Target, the mycobacterial immunogenic protein MPT63: MKFTTTAMKTGIGAAAIAAATVFGAATASAATPTIQGFGTSEQLVDGALVTSYTVSNLHPSSTAIPGFMPDGQLYQADITARAVSGTITPVVNNFNARAANGQTYRVVTTVPVPNGLNPAPITQGNERSGTLYFDVTGVPPNGVVYNDGVQDVLIWTSNV

Starting minibinder: QPPPLTREEWERLYREYLEADLISRQIRRAFERQLESGPEAWESYSAAQMAEAIRELIEERRRRRR

Co-folded model of the target and the binder:
């Protein structure tokens, strides 16, 4: 099974951690994401670690990705990650394209993509750029979202 | 080009990350999602890149603590 709860048996006290999650089950506070236009810098604060992301130029892509056949229309966007505080590793899989109706398209991560953003550590004061790709099977997206697995945190949109 | 990781290798890397006292919430959640997603996620190209990046973070932290 995809998660036969082995992650909960990694020695991190998964049973105790699972019990702790009960406290948030019914009434988690919704955090409001940062929403700005494409081409702006948006900061992700993770304790002492601060990453600046800039996402721009979301558009239909005619790029051929070796080993990948899109189910819909491929889209691409440019991204720059900058280590504002501390050494950071971009979590590329957290990026999604988003349509006005709420449809979400995960970033293509199953194969190498042309000029993909390398997630290797970025030391403070340095930056790295790359390209994100999305397989758009529904309504065309007008935004890109960083979602941390729990909630939307950063949003770039043409609708500002 | 690093080979894809098995589930067991992902679990070991996560344990090493935690034992290195690395506390990024973003990376912890990414590990948890990776382990919950099944074989296609563990064996993907981007997952192998992420694993290598995390090994570099762990090694750097261990050198600083020596």

All structures and binding effects described here are computed predictions, and none has been measured.

## Candidate 1: E11P and Y45V

Binder Glu11, in helix 1, has no lasting contact with the target, while Tyr45, in helix 4, rests on target Val111 and Pro112. With proline and valine in their places, the candidate is predicted to bind far more weakly, and the starting sequence remains the working design. No reliable complex emerges. Proline may disrupt the helix, or valine may be too small to replace the ring.

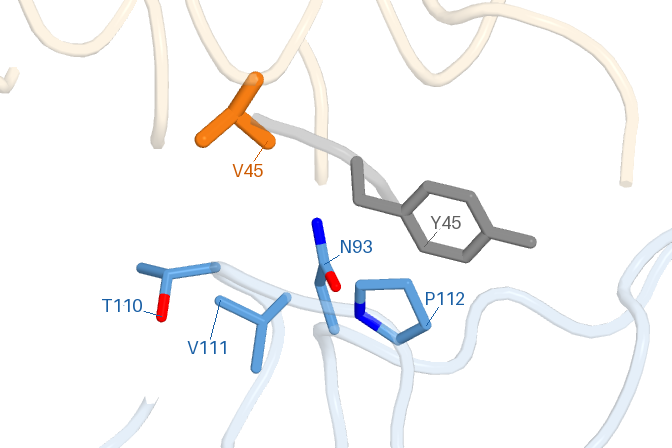
Y45V overlaid on the earlier pose near target Thr110, Val111 and Pro112, with the old side chain gray, the new one orange and target residues blue. These views use one predicted model apiece and draw its polar contacts as dashes; the text counts only contacts that most of the models share.

## Candidate 2: Y45P

Binder Tyr45 alone changes, exchanging the ring that covers target Val111 and Pro112 for proline. The mutation is predicted to be deleterious and is dropped. Pro45 touches both residues and also Thr110, but the binder sits differently. A small side chain probably covers this nonpolar patch less well.

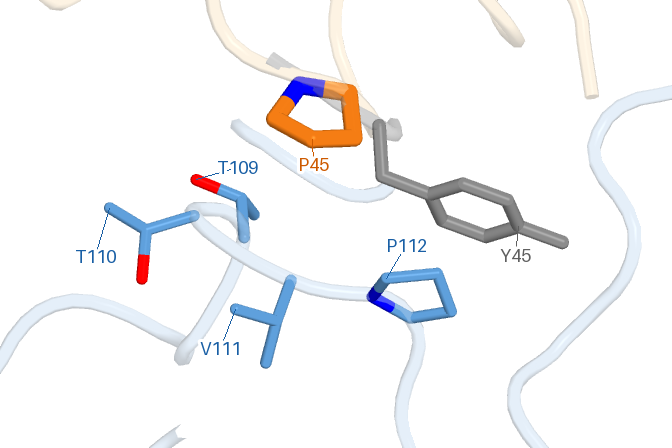
Y45P beside target Thr110, Val111 and Pro112.

## Candidate 3: W42R and L57Q

Binder Trp42, in helix 3, makes no consistent target contact, and Leu57, in helix 4, leans on target Pro121. The candidate ranks worse and is set aside. The binder moves, and Gln57 hydrogen-bonds to target Thr89 and the Thr87 backbone, while Arg42 finds no partner. Those bonds may not repay the lost nonpolar contact, though removing tryptophan could also unsettle the fold.

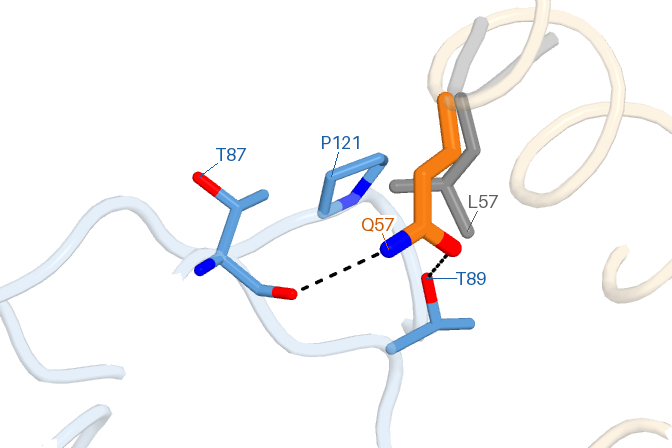
L57Q with target Thr87, Thr89 and Pro121.

## Candidate 4: Y14V

Tyr14, in binder helix 1, lies against target Ile12. The valine variant is expected to be a weaker binder, so tyrosine stays. Val14 keeps no regular contact with the target, presumably because it lacks the ring's reach.

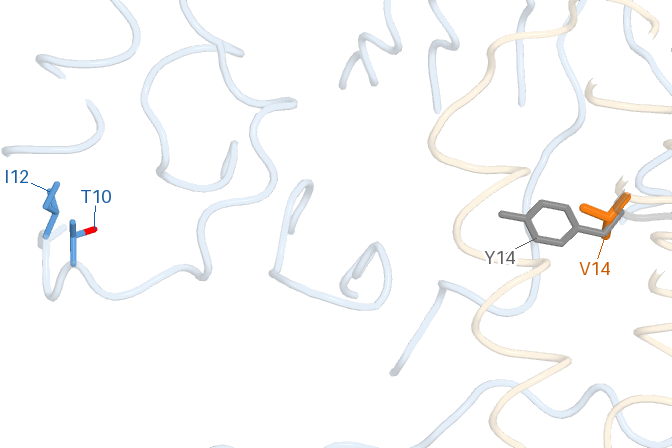
Y14V near target Thr10 and Ile12.

## Candidate 5: Q26L and E36I

In binder helix 2, Gln26 nestles against target Leu44, Asp46 and Tyr146, hydrogen-bonding to Tyr146 and, through its own backbone, to Asp46. Glu36 has no regular target partner. This pair is predicted to bind much worse and is discarded. The complex cannot be modelled with confidence. Leucine's inability to make side-chain hydrogen bonds is a plausible cause, although E36I may contribute.

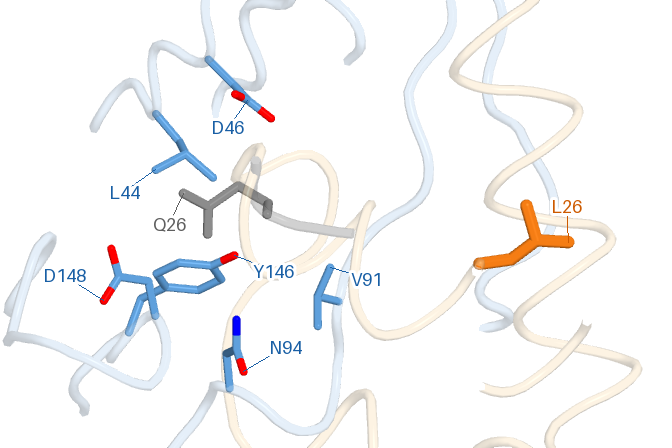
Q26L overlaid on the earlier pose, with target Leu44, Asp46 and Tyr146.

## Candidate 6: I27E and L35T

Binder Ile27 grazes target Thr89, and Leu35, also in helix 2, has no sustained target contact. The candidate ranks far worse, leaving the working design unchanged. It yields no dependable binding arrangement. The sparse contacts do not explain this, but making two hydrophobic residues polar could weaken the binder's own core.

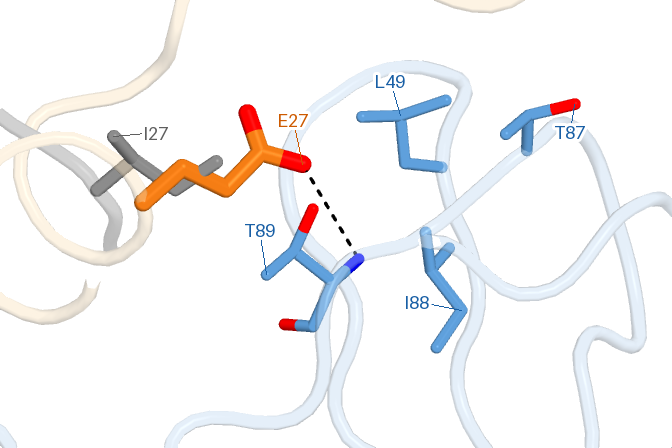
I27E near target Leu49, Thr87 and Thr89.

## Candidate 7: S46D

Ser46, in binder helix 4, sits against target Thr109 and hydrogen-bonds to its backbone through both main chain and side chain. Aspartate here is predicted to be neutral and is not adopted. Asp46 of the binder keeps the contact and the bond between backbones, suggesting that the serine hydroxyl is dispensable.

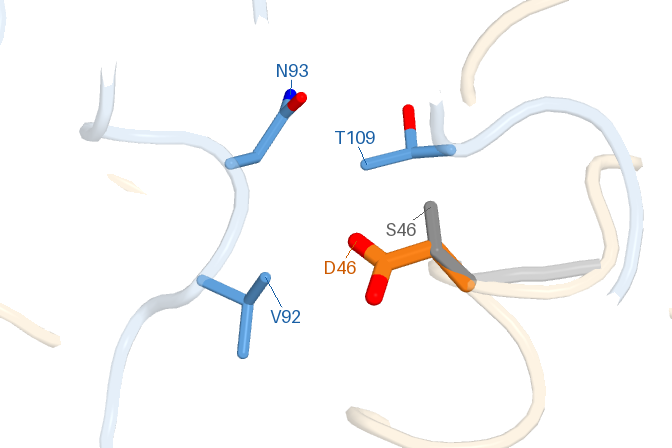
S46D with target Val92, Asn93 and Thr109.

## Candidate 8: L57Y

Binder Leu57, which contacts target Pro121, becomes tyrosine. The variant is expected to be a far weaker binder and is not kept. No credible complex forms in the prediction. The larger, rigid ring may fit poorly in the space that leucine occupies.

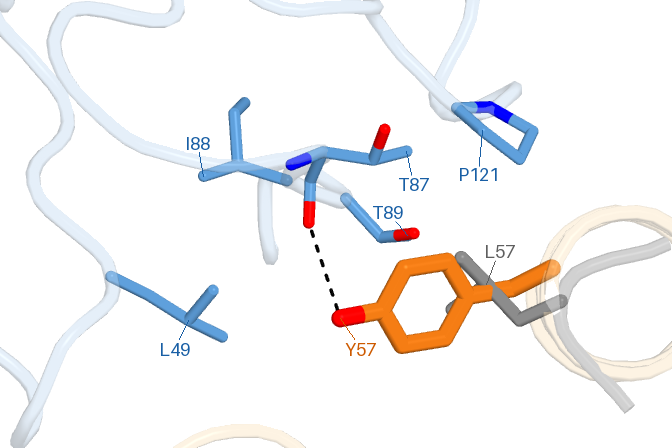
L57Y near target Thr87, Thr89 and Pro121.

## Candidate 9: S44D

Ser44, in the binder loop before helix 4, only brushes target Thr109. With aspartate, the candidate is predicted to bind more tightly and becomes the working design. Asp44 settles against Thr109 and hydrogen-bonds to it. The carboxylate reaches farther than serine and is a good acceptor, which likely secures a marginal contact.

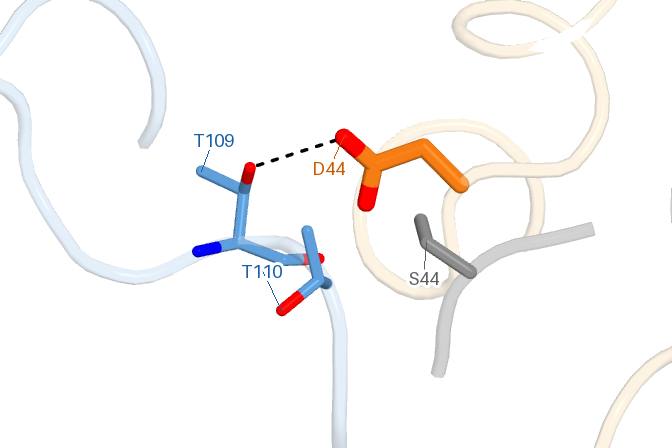
S44D beside target Thr109 and Thr110.

## Candidate 10: T6S and M50Q

Binder Thr6, in the N-terminal loop, has no stable target contact, and Met50, in helix 4, lightly touches target Pro119. The pair is predicted to be beneficial, and both mutations carry forward. Gln50 hydrogen-bonds to the backbone of target Pro90, and binder Arg29 now lies against target Asp148. Ser6 remains unengaged. An amide satisfying a loop carbonyl is a reasonable explanation, but neither mutation is tested alone.

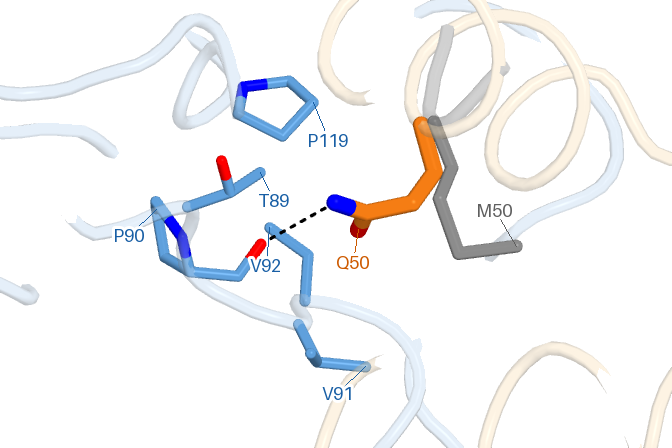
M50Q with target Thr89, Pro90, Val91 and Pro119.

## Candidate 11: A30F and S46Q

Ala30, in binder helix 2, just reaches target Val91, while Ser46 holds the backbone of target Thr109. The candidate is predicted to bind better and takes over as the working design. Phe30 covers target Val91 and Asn93. Gln46 spreads across Val92, Asn93 and Thr109 while keeping the bond between backbones, and binder Asp44 gains a hydrogen bond to Asn93. The larger side chains probably fill empty space, though their separate contributions are unknown.

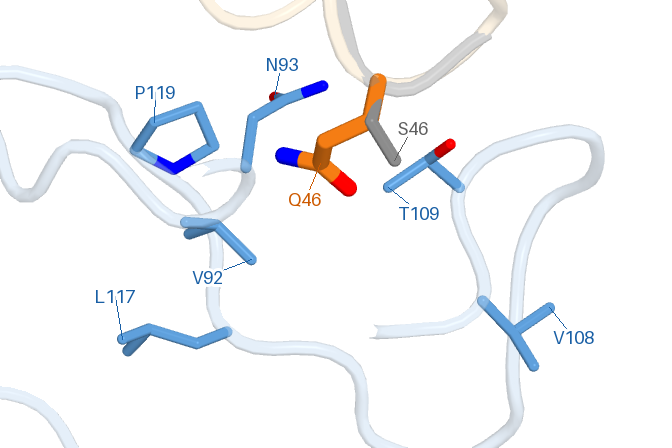
S46Q with target Val92, Asn93 and Thr109.

## Candidate 12: A47V and Q50L

In binder helix 4, Ala47 skims target Asn93. Gln50 now hydrogen-bonds to target Thr89 as well as the Pro90 backbone, and touches Val91. These mutations are predicted to be strongly deleterious and are dropped.

Val47 still makes only glancing contact, and Leu50 meets Thr89 and Val91 without hydrogen bonds. Binder residues 45 and 46 gain bonds to the target backbone, but Asp44 loses target Asn93, and Gln26 loses the hold it has acquired on target Asp148. The missing polar contacts may explain the decline, and valine's poor helix propensity could add to it.

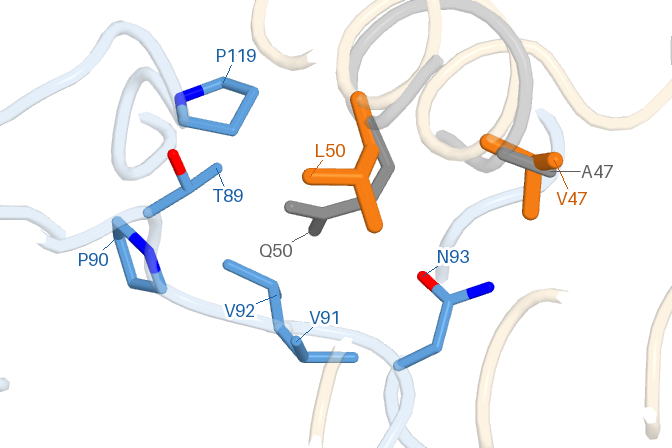
Q50L and A47V with target Thr89, Pro90, Val91 and Asn93.

## Candidate 13: R25K and E60L

Arg25, in binder helix 2, bonds through its backbone to target Asp46, and Glu60, in helix 4, has no persistent partner on the target. The candidate ranks about the same, so the working design stands. Lys25 keeps the backbone bond, Leu60 reaches target Pro121, and binder Gln50 and Leu57 add contacts with Pro119 and Thr87. These gains may be offset by binder Gln26 releasing Asp148 and Asp44 releasing Asn93.

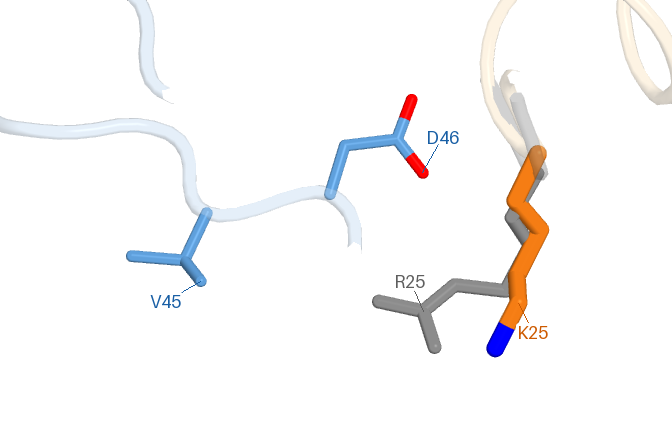
R25K beside target Val45 and Asp46.

## Candidate 14: R25L and E56K

Binder Arg25, with its backbone bond to target Asp46, changes together with Glu56, which rests on target Pro121 from helix 4. Predicted binding is essentially unchanged, and neither mutation is retained. Both contacts survive, although binder Gln26 fits less closely against target Asp148. Charge seems to matter little here, plausibly because one contact uses the backbone and the other can use either side chain's hydrocarbon stem.

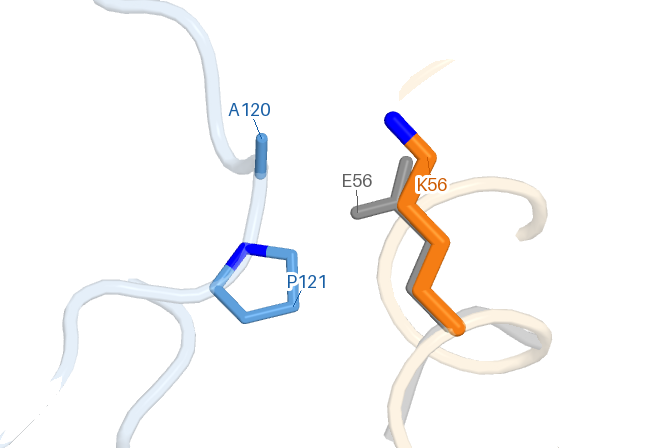
E56K with target Ala120 and Pro121.

## Candidate 15: Q1V and A53E

The binder's terminal Gln1 makes faint contact with target Pro112, and Ala53, in helix 4, sits against target Pro119 and Ala120. The variant is predicted to bind more weakly and is set aside. Val1 loses its contact, while Glu53 extends to Pro121. Binder Arg25 gains a salt bridge to target Asp46, and Gln26 loosens against Asp148. Placing a charge on a nonpolar loop may cost more than the added contacts return, though Q1V cannot be excluded.

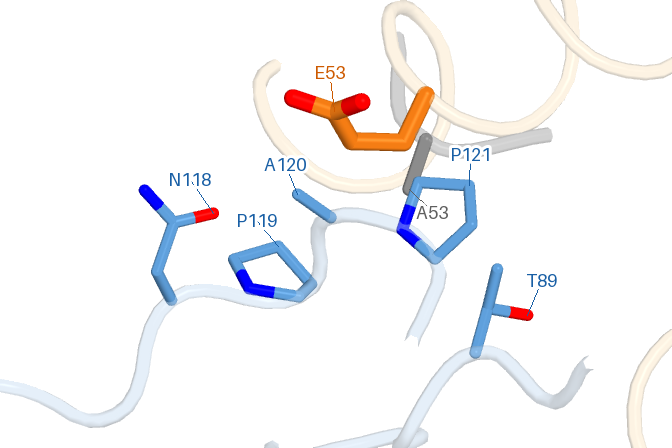
A53E against target Pro119, Ala120 and Pro121.

## Candidate 16: Y45T

Binder Tyr45 now spans target Thr110, Val111 and Pro112. Replacing it with threonine is predicted to be deleterious, so the working design keeps tyrosine. Thr45 hydrogen-bonds to the backbone at target Thr109 and Thr110 and still touches Val111 and Pro112. Binder Gln1 gains contact with Pro112, while Gln26 loses Asp148. As with valine and proline, a smaller residue appears unable to match the ring's broad surface.

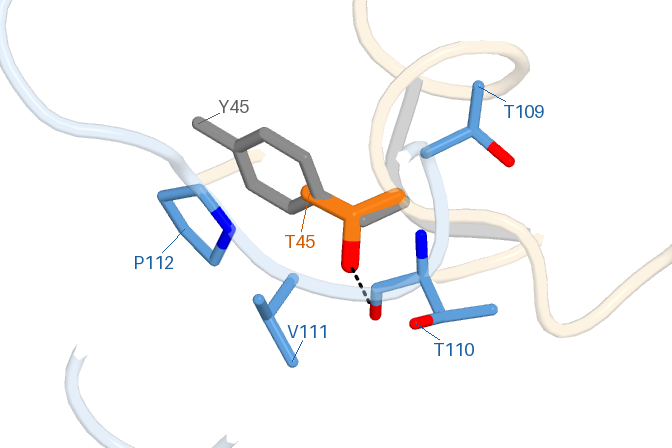
Y45T with target Thr109, Thr110, Val111 and Pro112.

## Candidate 17: Q26M and L57F

Binder Gln26 lies among target Leu44, Asp46, Tyr146 and Asp148, with side-chain hydrogen bonds to the last two. Leu57 contacts target Thr89 and Pro121. The candidate is expected to be a much weaker binder and is discarded.

Met26 keeps the backbone bond to Asp46 but neither side-chain bond, and Phe57 touches only target Thr87. Binder Gln50 gains Pro119, while Asp44 loses Asn93. Either mutation could be responsible, since they echo the earlier nonpolar substitution at 26 and the aromatic one at 57.

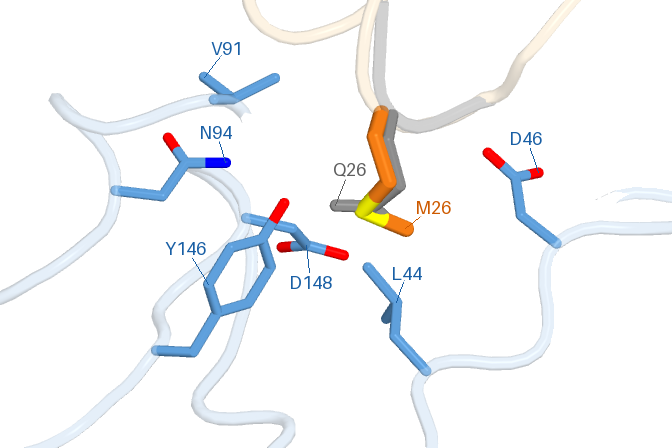
Q26M with target Leu44, Asp46, Tyr146 and Asp148.

## Candidate 18: F30M and R33I

In binder helix 2, Phe30 covers target Val91 and Asn93, and Arg33 hydrogen-bonds to target Asn94. The candidate ranks much worse, and neither mutation carries forward. The binder repositions, with Met30 touching only Val91 and Ile33 disengaged. Binder Gln26 and Asp44 also lose Asp148 and Asn93, respectively. Removing both a broad ring and a long hydrogen-bond donor likely undermines this side of the interface.

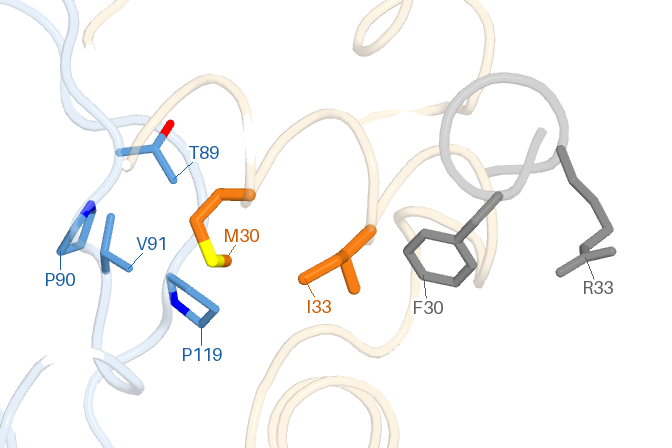
F30M and R33I, with the old binder overlaid on the new pose near target Thr89, Pro90, Val91 and Pro119.

## What the predictions favor

The best design overall is candidate 11, which carries T6S, A30F, S44D, S46Q and M50Q. It is predicted to bind far better than the start, with a confidently modelled interface.

Final sequence: QPPPLSREEWERLYREYLEADLISRQIRRFFERQLESGPEAWEDYQAAQQAEAIRELIEERRRRRR

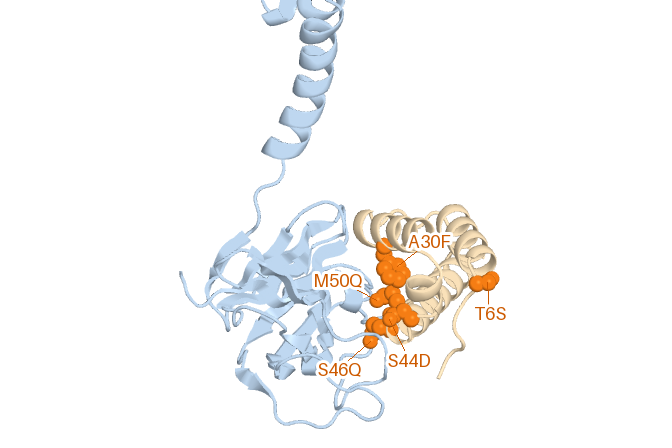
The final complex, with the target pale blue, the binder pale orange and side chains that differ from the start shown as orange spheres.

Around binder helix 2, the predictions favor polar partners for the target's polar groups: Ser24 and the backbone of residues 25 and 26 for Asp46, Gln26 for Tyr146 and Asp148, Arg29 for a salt bridge to Asp148, and Arg33 for Asn94. Beside them, hydrophobic Ile27 meets target Thr89 and aromatic Phe30 covers Val91.

Around helix 4, they favor an acceptor such as Asp44 for target Thr109 and Asn93, a broad ring at 45 for Val111 and Pro112, and glutamines at 46 and 50 along the target's 89–93 stretch, with the backbone of 46 bonded to Thr109. Target residues 119–121 appear to suit a small residue at binder position 53 and leucine at 57. Positions 25 and 56 seem tolerant.

The changes to avoid are shrinking binder Tyr45 or Tyr14 and putting tyrosine at 57. Paired mutations also argue, less directly, against nonpolar residues at 26, 33 or 50, charges at 27 or 53, and glutamine or phenylalanine at 57. New contacts do not ensure better predicted binding when established ones are lost in exchange.